Biochemist: The target is a bacterial YdhG-like domain-containing protein: MKELDHPLKKEVEVVRRLILGVDPEIREGIKWNAPSFRTTEHFATFNLRAKDRIRLILHFGAKVKATAKEGIEVADPSGLLEWLARDRCLVSFSDKNDVEAKRGALEAVIREWMRWV

The starting antibody Fv, numbered sequentially along each chain, is: VH: DVQLQESGPSLVKPSQTLSLTCSVTGDSVADNFWSWIRKFPGNRLEYMGYVFDEDFILYNPSLKSRISITRDTSKNQYYLDLNSVTTEDTATYYCANQQLQYWGQGTLVTVSA VL: DIVLTQSPATLSVTPGNSVSLSCRASQSVIFLLHWYQQKSHESPRLLIKYASELESGIPSRFRGRGRGTRFRLSINSVETEDFGMYFCQQGYSSLRTFGGGTKLEIK

The predicted pose of the binder on its target:
């Protein structure tokens, strides 16, 4: 994080802490040249190419559990997730207030996503 | 593993500022959320707010501009200031971590003339 | 604010019997509801997180369930150490709120 040069660096740091706080088994690393989160496999990785927002990509690792292939239920009543594929979602944050407003929804979807990893 | 401990005066006069310190061990105050909660007589719990850093803070609207939560990462401490107290601010004050999993022991603060 | 309403306010039970406590939220908190125990002169103790996940070190006689706006905490075969206050707490809103509590006391 010290080397991150992004207009929304503070928001990235906050979102990192929110994700790490969901479960003590979550570890941080680097994937696709950005901060990434894992248990046995990486499941959430930042995309920081845009300057006016930050994006978090929810994905699966190299192996997909059999139950995940047959169907995934992820609670998203607020419409937080933008589905890019069957196994890949995007979450976006535009500023500090947006992070705060989405905090509970983010925690819920991270917890749900981890169940399928 | 994480331990929190409140400290500060147990008696505060009306109209003064209530000031408390939370000392944290086993985790860093930097890059974490840190909360203050109070319990009134009669067992009502109220979440007062949190600090992440100087630019990312939440205060309970019921406390309006009376509350300030700050931190000192070099001492691994964070603080509560509550201005213009009344007897209705008499409560046990707790500090707690992000998940409200680890709590301090609590400190009773009485507001009395 | 998300209001949490706990019932009953007081629950008297003979040790060995089972009880169930209710918590109702004014709006959906999905599963972001947590349960705490507080005994006299102690800090709140986390029992159940995310509606149904038992916190490490909590006896298996405690069980949580629920989703959305309706949640329950069950205690199978209440032991004398279980008497005290029980609070629910929602973590969906950044402004956390607590229920009014249920006092569990010996009958």
């Amino acid at each position: 994080m010290k080397e991150l040069d992004h207009p929304l660096k503070k928001e990235v740091e906050v979102v990192r802490r929110l994700i790490l706080g969901v479960d003590p088994e979550i570890r941080e690393g680097i994937k696709w040249n950005a901060p990434s989160f894992r248990t046995t496999e990486h499941f959430a990785t930042f995309n920081l190419r845009a300057k006016d927002r930050i994006r978090l990509i929810l994905h699966f690792g190299a192996k997909v559990k059999a139950t995940a292939k047959e169907g995934i239920e992820v609670a998203d009543p607020s419409g937080l997730l933008e589905w890019l594929a069957r196994d890949r979602c995007l979450v976006s944050f535009s500023d500090k207030n947006d992070v705060e407003a989405k905090r509970g929804a983010l925690e819920a979807v991270i917890r749900e996503w981890m169940r399928w990893v | 593993d994480v331990q929190l401990q409140e400290s500060g005066p147990s008696l505060v006069k009306p109209s003064q500022t209530l000031s408390l310190t939370c000392s944290v061990t086993g985790d860093s105050v930097a890059d974490n959320f840190w909360s203050w909660i109070r319990k009134f007589p009669g067992n009502r719990l109220e979440y007062m707010g949190y600090v992440f850093d100087e630019d990312f803070i939440l205060y309970n609207p019921s406390l309006k501009s009376r509350i300030s939560i700050t931190r000192d990462t070099s001492k691994n401490q964070y603080y509560l200031d509550l201005n213009s107290v009344t007897t209705e601010d008499t409560a046990t004050y707790y500090c707690a971590n992000q998940q409200l999993q680890y709590w301090g022991q609590g400190t009773l603060v009485t507001v009395s003339a | 604010d998300i209001v949490l309403t706990q019932s009953p306010a007081t629950l008297s039970v003979t040790p060995g019997n089972s009880v169930s406590l209710s918590c109702r939220a004014s709006q959906s908190v999905i599963f972001l509801l947590h349960w705490y125990q507080q005994k006299s002169h102690e800090s709140p103790r986390l029992l159940i997180k995310y509606a149904s996940e038992l916190e490490s070190g909590i006896p298996s006689r405690f069980r949580g369930r629920g989703r959305g706006t309706r949640f329950r905490l069950s205690i199978n075969s209440v032991e004398t150490e279980d008497f005290g206050m029980y609070f629910c707490q929602q973590g969906y809103s950044s402004l956390r709120t607590f229920g009014g509590g249920t006092k569990l006391e010996i009958k």

All structures here, and the binding outcomes drawn from them, are computed rather than measured.

What does light F31->S + light Y92->F + light S94->F + light R96->H do?

Structural biologist: It is computed to be strongly unfavorable, and no reliable complex emerges. In the starting design, light F31 lies against target A108, R111 and E112, and light S94 hydrogen-bonds to target E100. Phenylalanine cannot replace that serine hydroxyl, though any of the substitutions could be responsible.

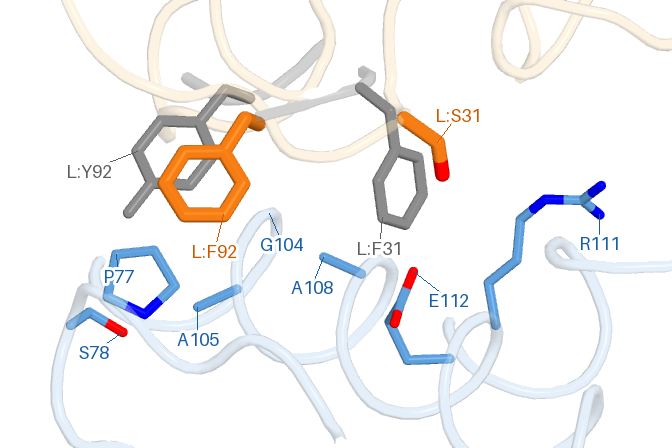
Light Y92->F and F31->S near target G104, A108, R111 and E112, with old side chains gray, new ones orange and target residues blue. Throughout, dashed lines are the polar contacts of just the one model drawn; some don't hold up in repeat predictions, and the text doesn't count them.

Biochemist: And heavy F33->Y + heavy F56->M + light F31->R + light Y50->M?

Structural biologist: This too is computed to be very unfavorable, with no dependable placement. It alters aromatics across the interface, including heavy F33 against target V14, R17, L18 and R103, and light Y50 against target E107 and R111. Their individual effects cannot be separated.

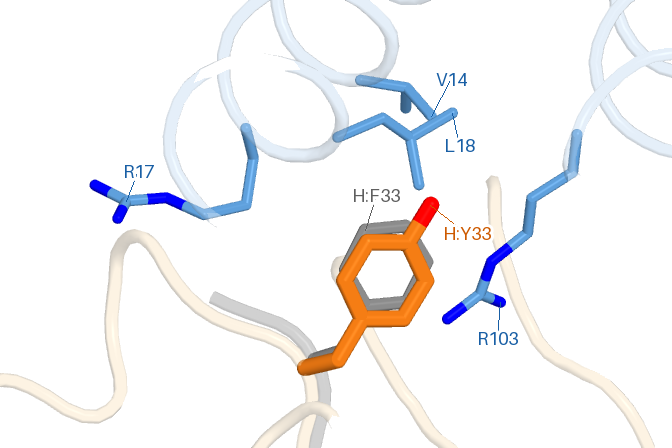
Heavy F33->Y, overlaid on the earlier pose, with target V14, R17, L18 and R103.

Biochemist: How about heavy L58->Y + heavy Q99->N + light I30->V + light F31->P?

Structural biologist: That mutant is computed to be favorable and becomes the best design so far. Heavy Y58 reaches target E100, where leucine had no lasting contact, and heavy N99 keeps the hydrogen bond to the target's G21 backbone. Light P31 gives up most of phenylalanine's contacts, but light V30 now touches target A75, A108 and E112 as well as P77. Smaller side chains may let CDR-L1 settle closer, although the credit is shared.

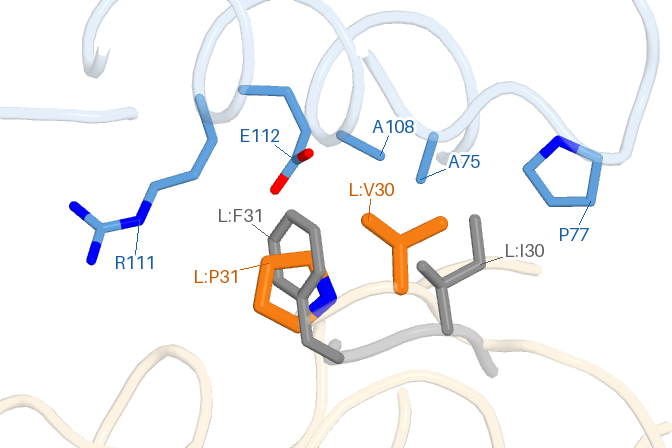
Light I30->V and F31->P with target A75, P77, A108, R111 and E112.

Biochemist: Building on that, what of heavy N32->D + heavy N99->Q + light P31->F?

Structural biologist: The combination is computed to be unfavorable. Heavy D32 touches target R17 without asparagine's hydrogen bond, while heavy Q99 still bonds to target G21. Light F31 regains target A108, R111 and E112, but light V30 loses A75, A108 and E112, suggesting that these neighbors compete for one surface.

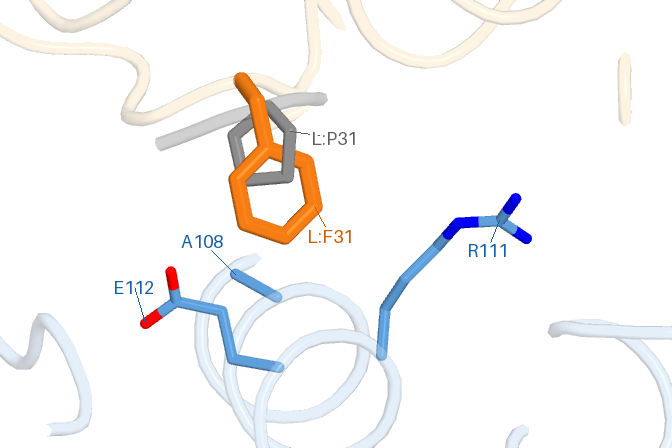
Light P31->F with target A108, R111 and E112.

Biochemist: What about heavy D55->P alone?

Structural biologist: On its own, it is computed to be severely unfavorable, leaving the docking uncertain. Heavy D55 hydrogen-bonds through its backbone to target K96. Proline lacks an amide hydrogen and restricts the backbone, so it may disrupt that bond or the CDR-H2 turn.

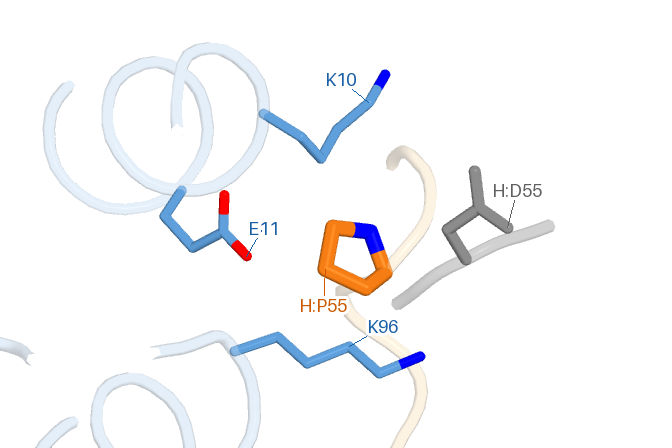
Heavy D55->P, overlaid on the earlier pose, with target K10, E11 and K96.

Biochemist: And light Y50->W?

Structural biologist: Tryptophan is computed to be favorable, and this mutant is now the best design so far. Tyrosine hydrogen-bonded to target E107 and rested against E107 and R111. Tryptophan drops the bond but also covers target V22 and A108. The broader ring probably suits this patch of small nonpolar residues and long side-chain stems.

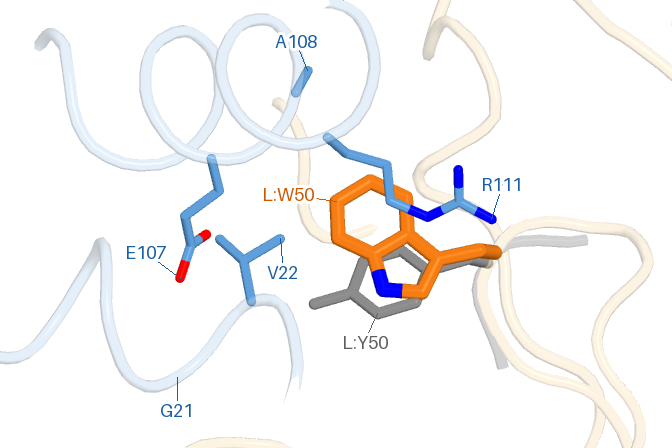
Light Y50->W with target V22, E107, A108 and R111.

Biochemist: How does heavy F52->V + heavy D55->Q + light V30->M fare?

Structural biologist: It is computed to be highly unfavorable, without a trustworthy pose. Valine shortens heavy F52, which covered target V14 and R17, while methionine lengthens light V30, which nestled among target A75, P77, A108 and E112. Either might spoil the fit, and heavy Q55 cannot be excluded.

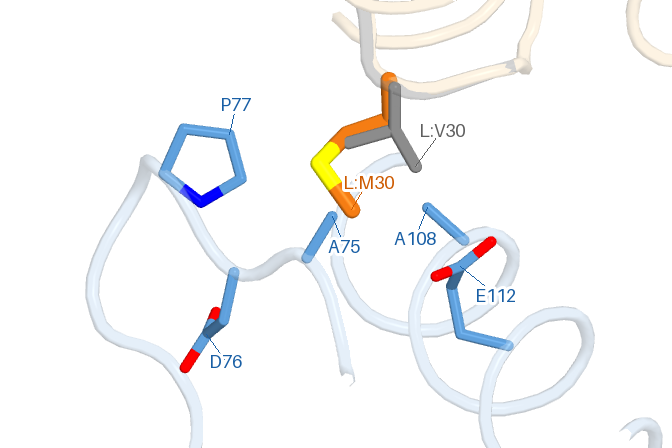
Light V30->M, overlaid on the earlier pose, with target A75, P77, A108 and E112.

Biochemist: What happens with heavy N32->W + heavy D55->E + light P31->I?

Structural biologist: The mutant is computed to be about neutral, so it is not kept. Heavy W32 meets target R17 and L20, heavy E55 adds a salt bridge to target K10, and light I31 reaches target R111. Meanwhile heavy F33 and Q98 lose packing against R17, and light W50 loses target A108. Gains and losses may cancel.

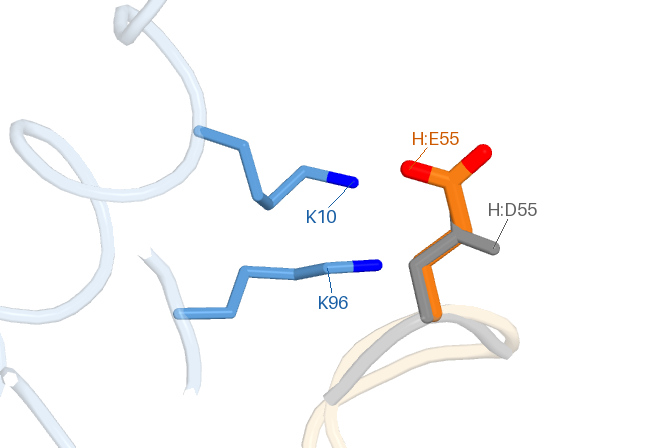
Heavy D55->E with target K10 and K96.

Biochemist: And heavy F56->Y + heavy Y58->F + heavy N99->G + light S93->L?

Structural biologist: Together they are computed to be strongly unfavorable. Heavy Y56 gains a hydrogen bond to target E100 and touches K10, but leaves V99. Heavy F58 no longer holds E100, heavy G99 loses the bond to target G21, and light L93 loses serine's backbone bond to target R103. Those losses plausibly outweigh the gains.

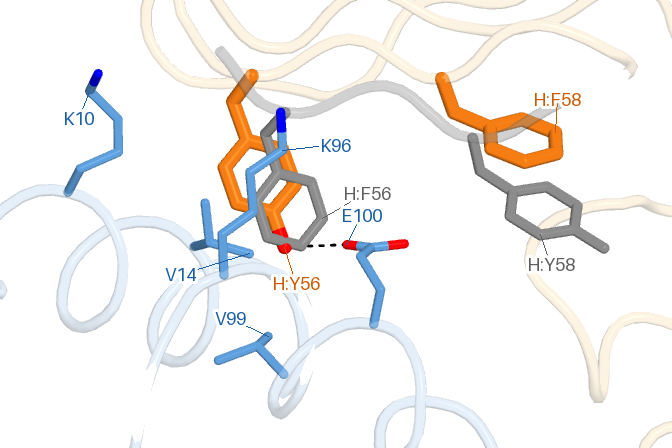
Heavy F56->Y and Y58->F with target K10, V14, K96, V99 and E100.

Biochemist: What about heavy F56->L + light V30->Q + light S93->D?

Structural biologist: Again the result is computed to be very unfavorable, and the antibody cannot be placed reliably. Leucine may not span target V14, K96, V99 and E100 as heavy F56 does, and glutamine brings a polar group into light V30's largely nonpolar niche. The part played by light D93 is unclear.

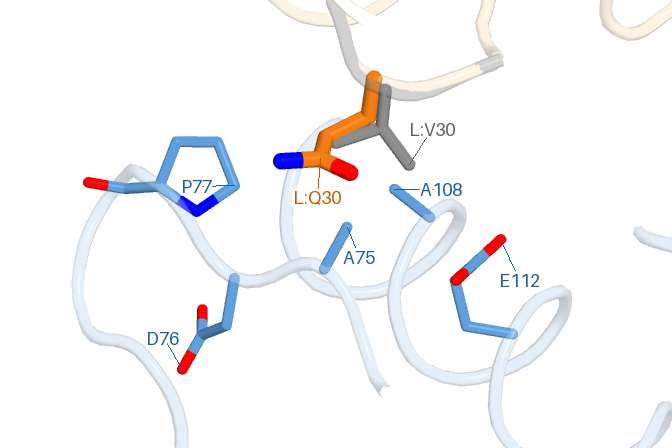
Light V30->Q, overlaid on the earlier pose, with target A75, P77, A108 and E112.

Biochemist: How about light W50->I + light G91->E + light R96->Y?

Structural biologist: This set is computed to be sharply unfavorable, with no convincing complex. Isoleucine lacks the flat face of light W50. Light G91 only grazed target R103, G104 and E107, so glutamate there might crowd the helix or repel E107, while light Y96 removes a positive charge near R103. No single cause is isolated.

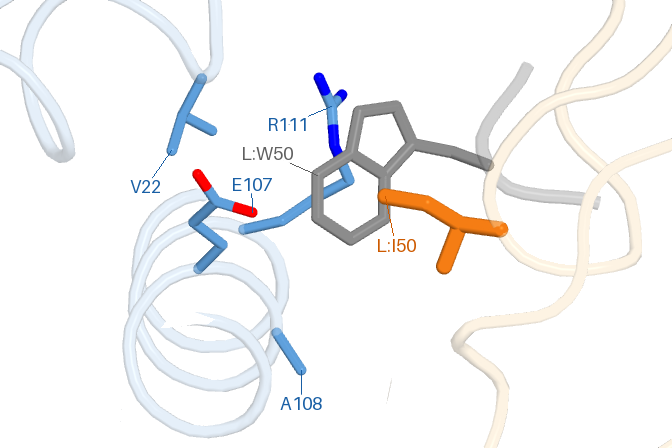
Light W50->I with target V22, E107, A108 and R111.

Biochemist: And heavy D31->G + light V30->H + light S93->R + light R96->K?

Structural biologist: It is computed to be unfavorable by a wide margin. Light H30 keeps none of valine's steady contacts, and the backbone bonds from heavy 31 to target R17 and from light 93 to target R103 disappear. Light K96 stays near R103, as arginine did. The framework's light R67 also loses its salt bridge to target E112, hinting that this edge loosens.

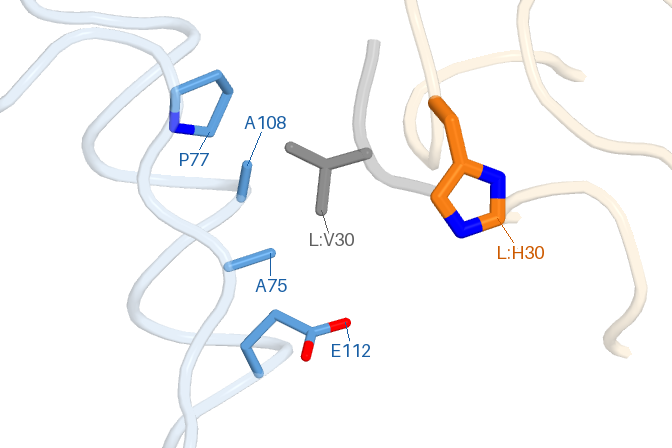
Light V30->H with target A75, P77, A108 and E112.

Biochemist: What does heavy D55->E do by itself?

Structural biologist: Its effect is computed to be essentially neutral, and aspartate stays. The backbone bond to target K96 persists, the earlier salt bridge to target K10 does not recur, and heavy D31 loses its bond to target R17. Backbone geometry seems to matter more at heavy 55 than side-chain length.

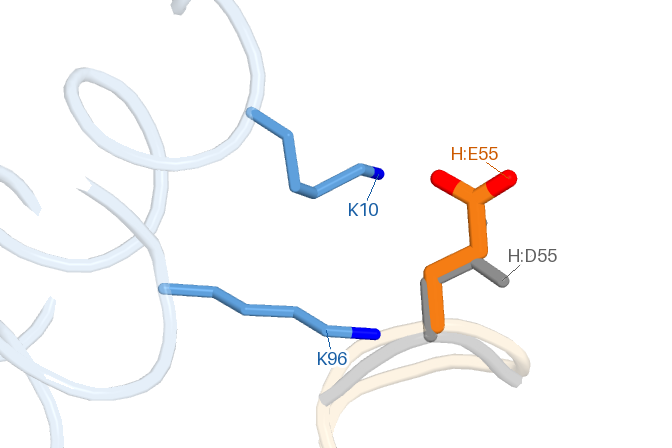
Heavy D55->E with target K10 and K96.

Biochemist: And heavy S28->L + light P31->T + light R96->K?

Structural biologist: This mutant is computed to be favorable and takes over as the best design so far. Heavy 28 has no stable target contact before or after, light T31 merely brushes target R111 instead of E112, and light K96 remains beside the like-charged target R103. Light W50 gains a hydrogen bond to the target's V22 backbone, but other contacts fade, so the contacts do not clearly explain the gain.

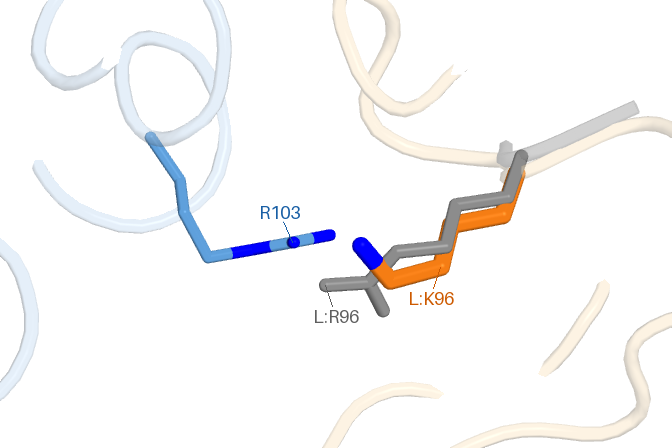
Light R96->K with target R103.

Biochemist: What about heavy F52->V alone?

Structural biologist: That substitution is computed to be strongly unfavorable. Phenylalanine lay over target V14 and R17, whereas valine hardly reaches R17. Heavy F56 also loses target E100, and heavy Q98 its bond to the R17 backbone. The ring appears to brace the surrounding interface.

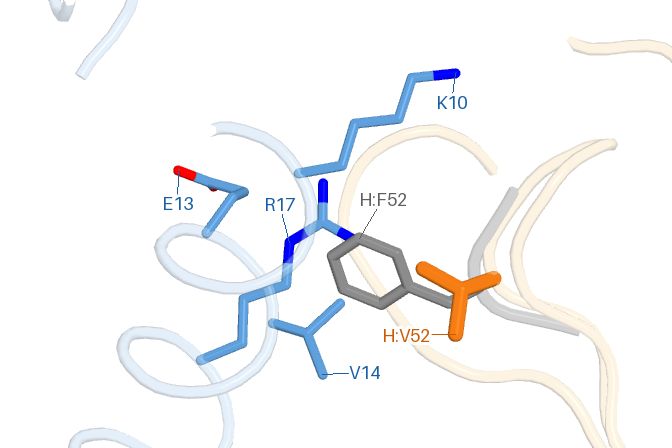
Heavy F52->V with target K10, E13, V14 and R17.

Biochemist: How does light V30->A + light G91->K + light Y92->P + light S94->R fare?

Structural biologist: It is computed to be deeply unfavorable, and no credible pose remains. Light Y92 had been covering target P77, G104, A105 and A108 and hydrogen-bonding to S78, while light S94 bonded to target E100 and R103. Proline and arginine probably cannot reproduce that network, though the other substitutions may contribute.

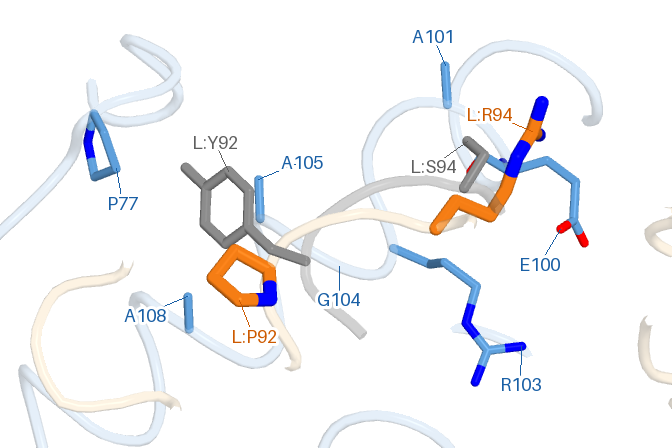
Light Y92->P and S94->R with target P77, E100, R103, G104, A105 and A108.

Biochemist: And light W50->Y?

Structural biologist: The reversion is computed to be unfavorable. Tyrosine recovers its hydrogen bond to target E107 but gives up A108 and V22, including the bond to the V22 backbone. This supports the inference that the larger ring fits better.

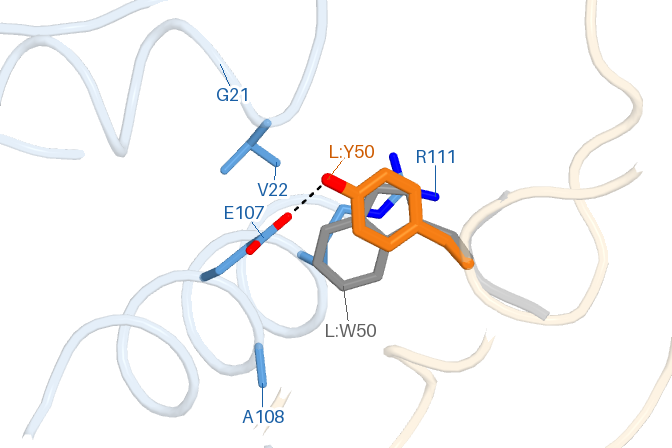
Light W50->Y with target V22, E107, A108 and R111.

Biochemist: Which design comes out best overall?

Structural biologist: The one carrying heavy S28->L + heavy L58->Y + heavy Q99->N + light I30->V + light F31->T + light Y50->W + light R96->K. It has a confidently predicted interface and is computed to be far more favorable than the start: VH: DVQLQESGPSLVKPSQTLSLTCSVTGDLVADNFWSWIRKFPGNRLEYMGYVFDEDFIYYNPSLKSRISITRDTSKNQYYLDLNSVTTEDTATYYCANQNLQYWGQGTLVTVSA VL: DIVLTQSPATLSVTPGNSVSLSCRASQSVVTLLHWYQQKSHESPRLLIKWASELESGIPSRFRGRGRGTRFRLSINSVETEDFGMYFCQQGYSSLKTFGGGTKLEIK

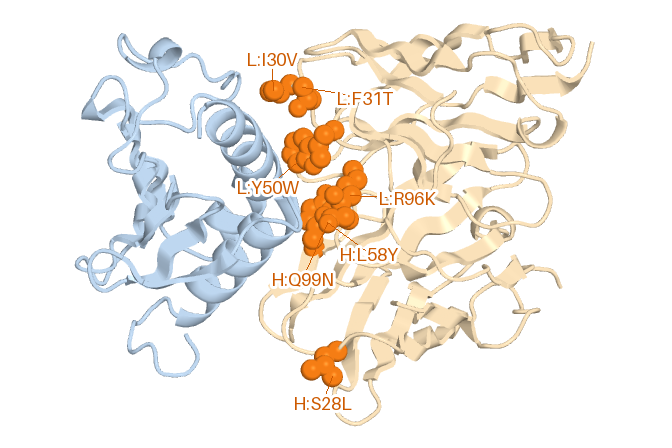
The final complex, with the target pale blue, the binder pale orange and side chains that differ from the start as orange spheres.

Biochemist: So what does this target want from a binder?

Structural biologist: The predictions favor broad aromatic rings against its helices. Single substitutions support this best for phenylalanine at heavy 52, over target V14 and R17, and tryptophan at light 50, over target V22, E107, A108 and R111. Heavy F33, F56 and Y58 and light Y92 extend that coverage, though their evidence comes from combined changes, as does the apparent preference for a compact valine at light 30 beside a small residue at light 31.

Polar anchors complete the modelled interface: heavy D53 pairs with target K10, heavy N99 bonds to target G21, light S94 bonds to target E100, and light E53 and R67 pair with target R111 and E112. Heavy 55 accepts aspartate or glutamate. The predictions argue against proline there, against shrinking the rings at heavy 52 or light 50 and, less certainly, against long or polar residues at light 30 and wholesale changes to CDR-L3.